Refining a minibinder against a bacterial response regulator

The target is a bacterial response regulator, possibly just one domain of it. The site combines a mostly nonpolar helical face with neighboring strands and loops and a charged rim. Every structure and outcome here is computed, not measured.

Target sequence: MSDTKARLLLVDDEESFRTTLGKRLTERQYDVKSVGSGMEALDLLATTPIDVVILDIRMPGLSGIETLAEIRAKHLGVEVVLLTGHGDVPSAVEGMRLGAFDYLMKPYEIEGLLAKIEEAHAVKKEREERLRKAEERAQLDRLEKSMRF

The starting binder, 69 residues long, meets it with two helices: SEELYAEMLALLERIAAIKKKLKRNPDMSGEERERLEREKAETIEEFFRVYELYEEDERRRRRNGGDDD

Each trial is compared with the incumbent, the best design so far.

Trial 1 is Y51N, in the binder's second helix, where the tyrosine rests on target P90. The prediction places it level with the incumbent, which stays. Asparagine only grazes P90, and binder M8 leaves target V89 while K23 reaches target F101. The ring seems dispensable.

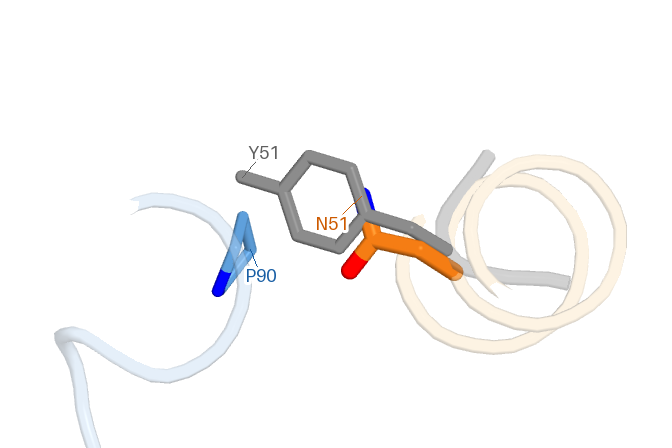
Y51N beside target P90, with the old side chain gray, the new one orange and target residues blue. The close-ups each come from a single predicted structure, whose polar contacts are dashed; only those that persist from model to model count as bonds in the text.

Trial 2, E31R, reverses a second-helix charge that has no lasting target contact. The modelled result is no change, and it is not adopted. Arginine finds no partner either, which probably explains the indifference.

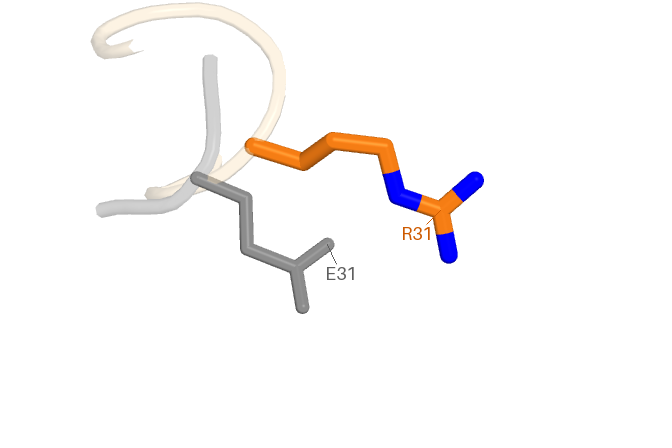
E31R, with no target residue near enough to draw.

Trial 3 pairs L9K and K20R in the first helix. L9 lies against target V89 and M105. K20 touches target F101 and forms salt bridges with D102 and E119, close to the like-charged K116. Relative to the incumbent, the pair weakens the predicted association and is dropped. No reliable bound arrangement emerges. A charge on a nonpolar patch is a plausible cause, but the replacements cannot be separated.

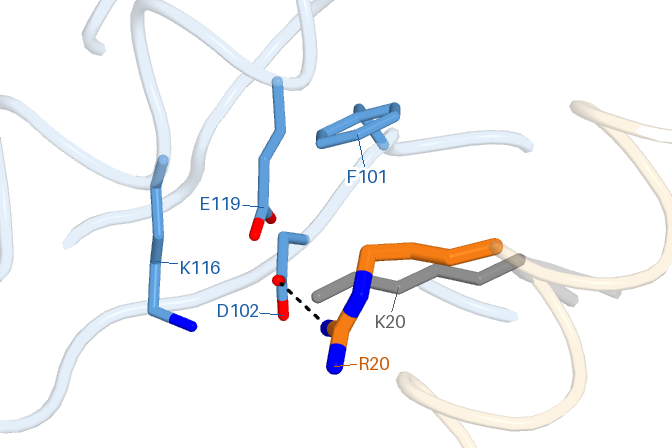
K20R with target F101, D102, K116 and E119.

Trial 4, R63A, trims a second-helix arginine that stays clear of the target. It is predicted to be neutral for binding and is not kept. Alanine also makes no contact, and a salt bridge appearing between binder D27 and target R130 brings no evident benefit.

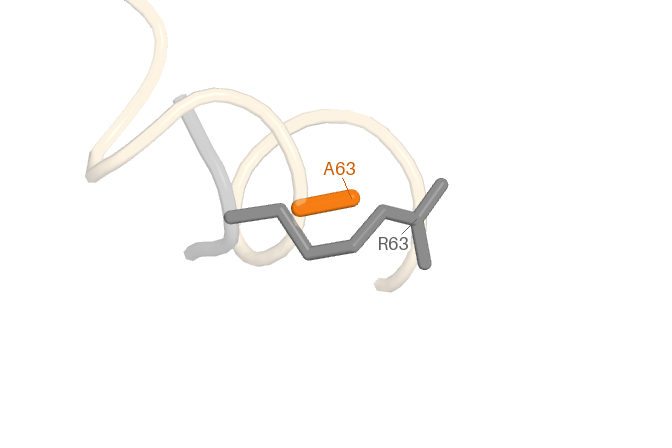
R63A, with no target residue within drawing range.

Trial 5 is I44L, at a second-helix position that leans on target V93 and R97. It gives a worse binder in the model and is discarded. The binder's placement becomes uncertain. Leucine is just as large and greasy but branches farther from the backbone, so shape may matter here.

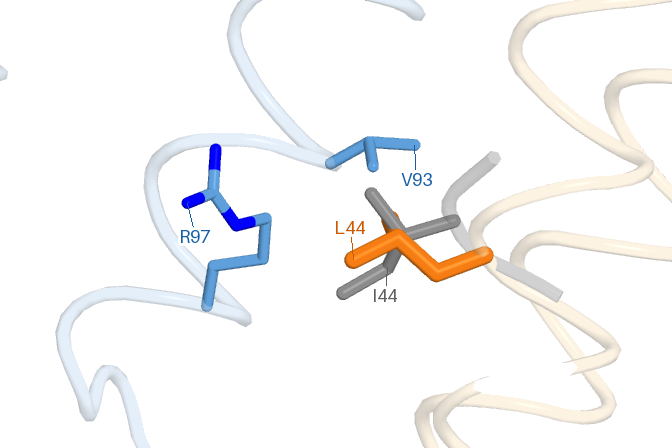
I44L next to target V93 and R97.

Trial 6, A41D, adds an acid at a second-helix position with no persistent target contact. It greatly strengthens predicted binding and becomes the incumbent. Aspartate has no stable partner on the target either, so the contacts do not explain the gain.

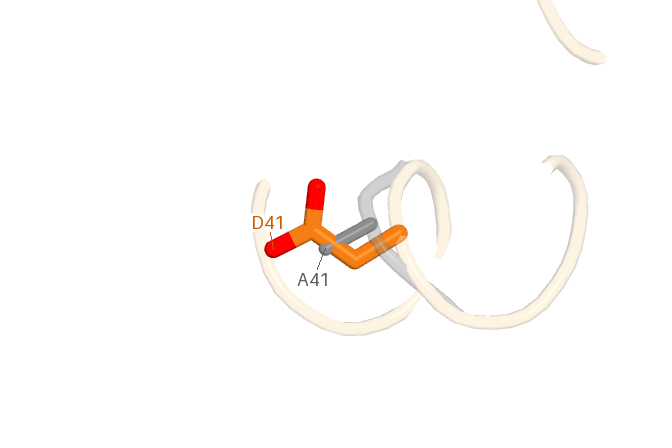
A41D, with no target residue close enough to show.

Trial 7 combines I15T and K20M in the first helix. I15 touches target V93, and K20 still pairs with target D102 and E119. The calculation puts this far below the incumbent, so neither is kept. It yields no trustworthy complex. Threonine offers less nonpolar surface and methionine cannot form salt bridges, so either could contribute.

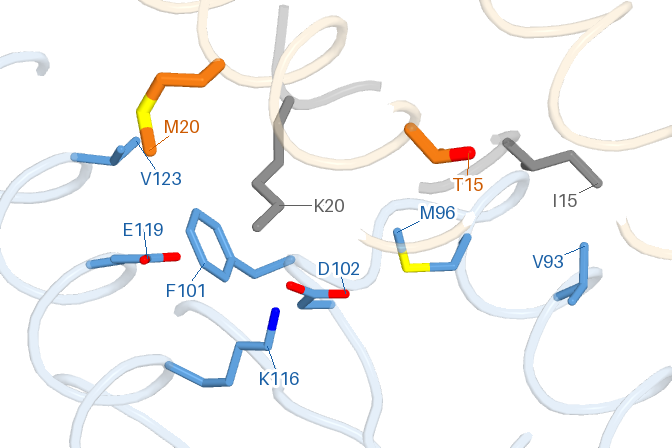
K20M and I15T with target residues including V93, M96, D102 and E119.

Trial 8, F47A, removes a second-helix ring that covers target V89, P90 and V93. This is a predicted regression, and F47 stays. Alanine reaches only V93. In the first helix, L9, I15 and A16 lose their contacts with target M105, V93 and Y103 respectively, though E13 settles against Y103 and K19 hydrogen-bonds to the A100 backbone. The ring probably helps seat both helices.

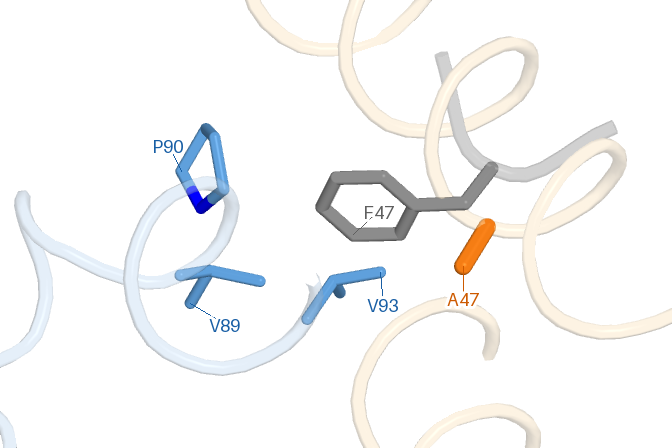
F47A with target V89, P90 and V93.

Trial 9 is R24E, at the end of the first helix, where the incumbent's arginine forms a salt bridge with target E119. The modelled association is much weaker, and the replacement is rejected. No dependable binding geometry is found, plausibly because an acid now faces an acid.

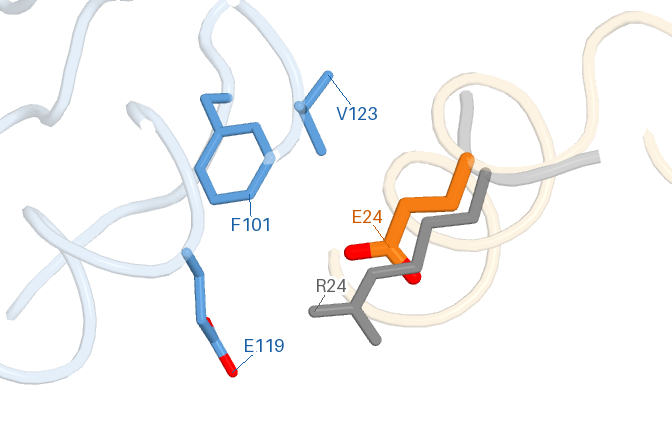
R24E laid onto the earlier design's pose, with target F101, E119 and V123.

Trial 10 joins L9Y with K20R, again altering the leucine on target V89 and M105 and the lysine between D102 and E119. The pair is predicted to be unfavorable for binding and is set aside. Tyrosine keeps M105 but loses V89, as does binder M8. Arginine keeps D102 and remains near K116, but loses E119 and F101. Since trial 3 also contains K20R, the blame cannot be pinned on position 9.

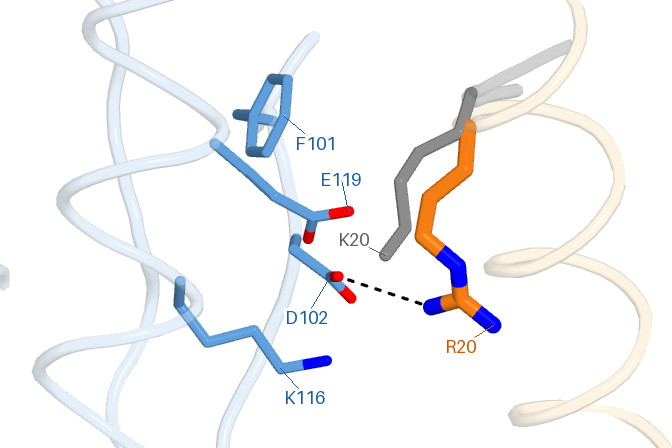
K20R among target F101, D102, K116 and E119.

Trial 11, Y5T, shortens a first-helix residue that contacts target H86 and V89 and hydrogen-bonds to the H86 backbone. The model gives a far worse binder, so Y5 remains. The docking is no longer well defined. Threonine has a hydroxyl too, but probably lacks the reach for that bond and the surface to replace the ring.

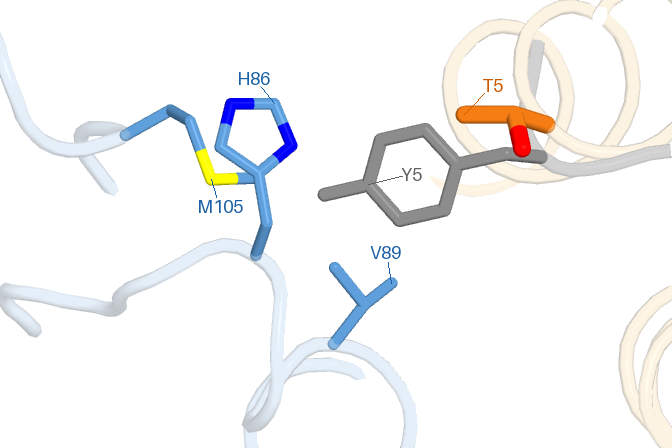
Y5T near target H86, V89 and M105.

Trial 12 brings M8Q and E13A to the first helix. M8 touches target V89, and E13 hydrogen-bonds to target Y103. Together they strengthen predicted binding, and both enter the incumbent. Q8 merely brushes V89, and A13 hardly reaches Y103. Neither old contact appears essential, but the contacts do not account for the gain, and neither replacement can take sole credit.

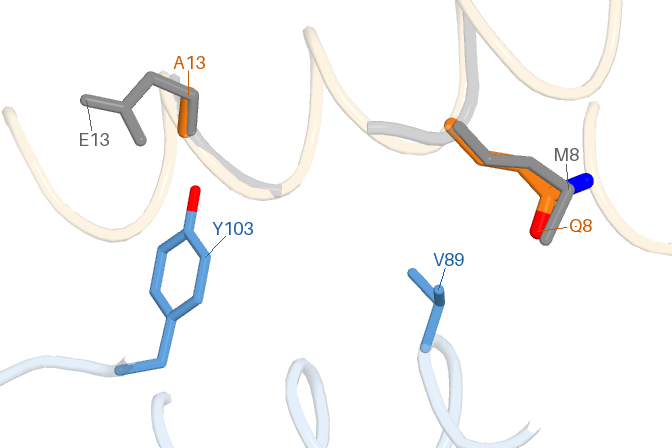
M8Q and E13A with target V89 and Y103.

Trial 13 combines K19E and I44K. First-helix K19 lies along target M96 and G99, while I44 sits on V93 and R97. The prediction ranks the pair far below the incumbent, and it is dropped. No convincing complex forms. Lysine at 44 would put a charge beside nonpolar V93 and positive R97, though the acid at 19 may also be responsible.

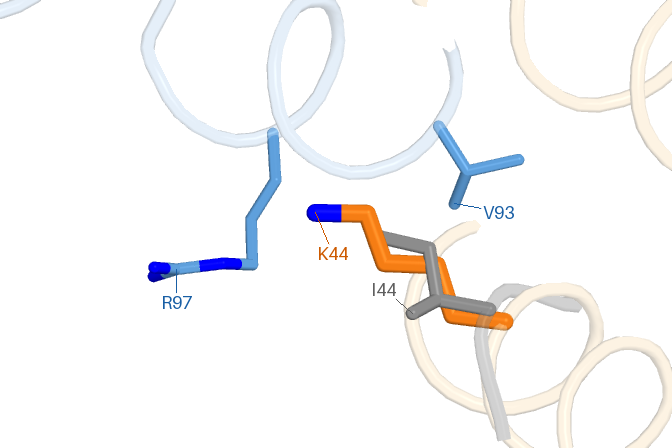
I44K laid onto the earlier design's pose, with target V93 and R97.

Trial 14 is K19Q alone, replacing that same lysine beside target M96 and G99. It is a computed improvement and becomes the incumbent. Glutamine keeps the M96 contact and hydrogen-bonds to the backbone of M96 and A100. Binder I15 gains M96 and K23 bonds to the G99 backbone, while L9 loses M105. An amide can both donate and accept hydrogen bonds, which probably suits this exposed backbone.

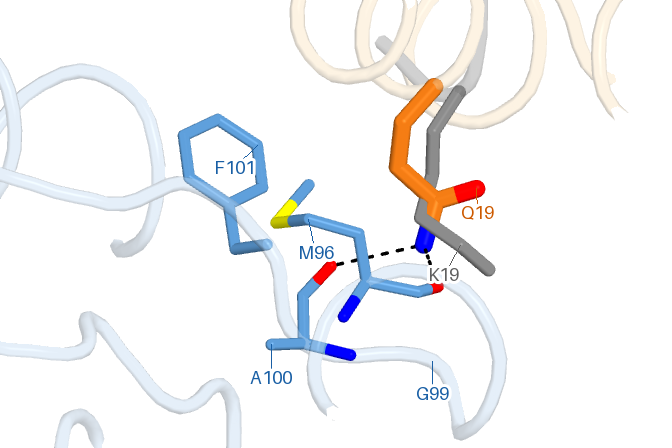
K19Q with target M96, G99, A100 and F101.

Trial 15 is K23N, late in the first helix. The lysine touches target F101, forms a salt bridge with E79 and bonds to the G99 backbone, despite R72 nearby. Relative to the incumbent, the predicted association weakens, so K23 stays. Asparagine retains only F101. Binder Q19 also loses its backbone bonds and K20 leaves F101, suggesting that the long lysine steadies its neighbors.

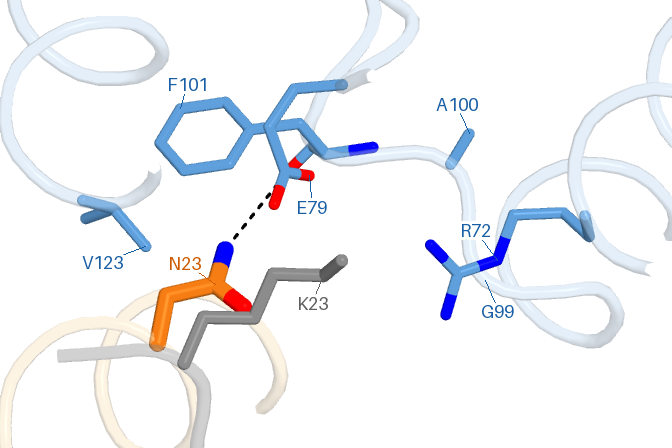
K23N with target residues including R72, E79, G99 and F101.

Trial 16, K20S, changes the lysine at target F101, D102 and E119 on its own. It is neutral for predicted binding, and the incumbent stands. Serine has no lasting target contact, so those salt bridges seem to add little net benefit, perhaps offset by repulsion from K116. That makes I15T the likelier problem in trial 7, although methionine at 20 is never tested alone.

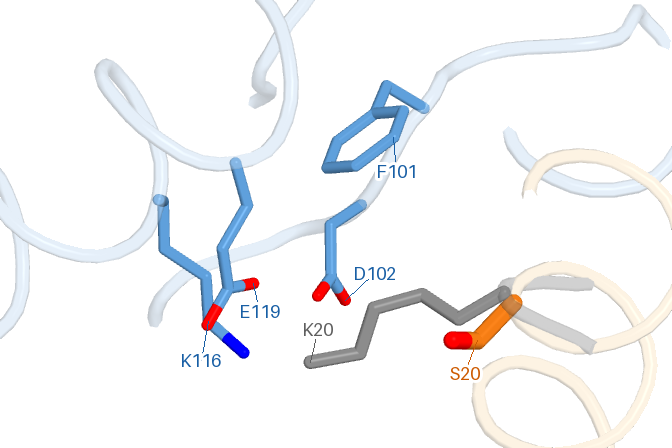
K20S with target F101, D102, K116 and E119.

Trial 17, K23E, reverses the charge of the lysine that engages target E79, G99 and F101. It gives a worse binder by prediction and is not adopted. Glutamate keeps F101 but sits near the like-charged E79. Binder L9 regains M105, while Q19 again loses its backbone bonds. Since neutral asparagine also falls short, losing the lysine's interactions probably matters apart from any repulsion.

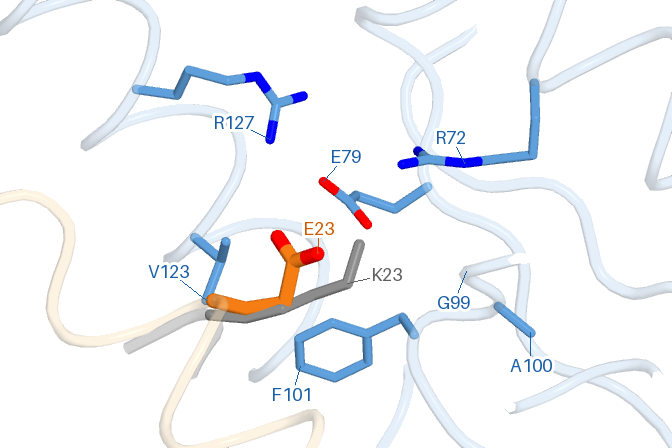
K23E with target residues including R72, E79, G99 and F101.

Trial 18 pairs I15M and Q19M. I15 rests on target V93 and M96, and Q19 bonds to the backbone of M96 and A100. The pair weakens modelled binding and is discarded. M15 extends to R97 and L9 regains M105, but M19 only touches M96, and K23 leaves F101. Added nonpolar contact may not make up for the lost hydrogen bonds, though the two effects are not isolated.

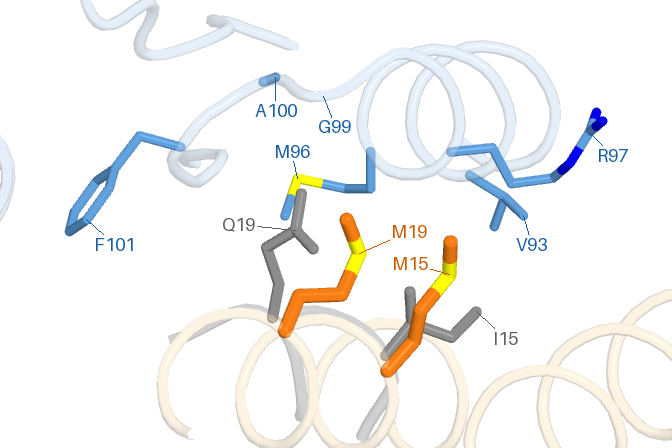
I15M and Q19M with target residues including V93, M96, R97 and A100.

The best design overall is the one from trial 14, carrying M8Q, E13A, K19Q and A41D. It is predicted to bind far better than the start, with a confidently modelled interface.

Final sequence: SEELYAEQLALLARIAAIQKKLKRNPDMSGEERERLEREKDETIEEFFRVYELYEEDERRRRRNGGDDD

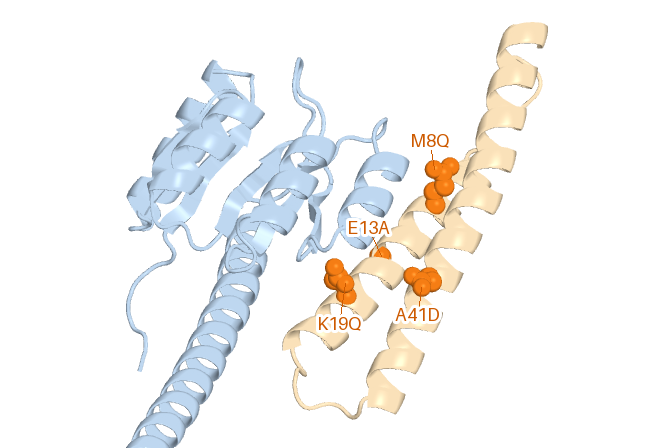
The final complex, target pale blue and binder pale orange, with side chains that differ from the start as orange spheres.

For this target, the predictions favor nonpolar cover over V89, P90, V93 and M96, with a large ring at binder position 47 and isoleucine rather than leucine at 44. Binder L9 and I15 contribute to that cover but are changed only in pairs, while L12, A16 and F48 make contact and remain untested. Around it, the models favor tyrosine at 5 reaching target H86, glutamine at 19 for the M96 and A100 backbone, lysine at 23 for E79 and G99, and arginine at 24 for E119. Aspartate at 41 and the Q8 and A13 pair are favored for reasons the contacts leave open, and binder positions 20, 31, 51 and 63 each tolerate a very different side chain. The predictions argue against shrinking Y5 or F47, placing acids opposite target E79 or E119 and, less certainly, putting charges on the nonpolar face.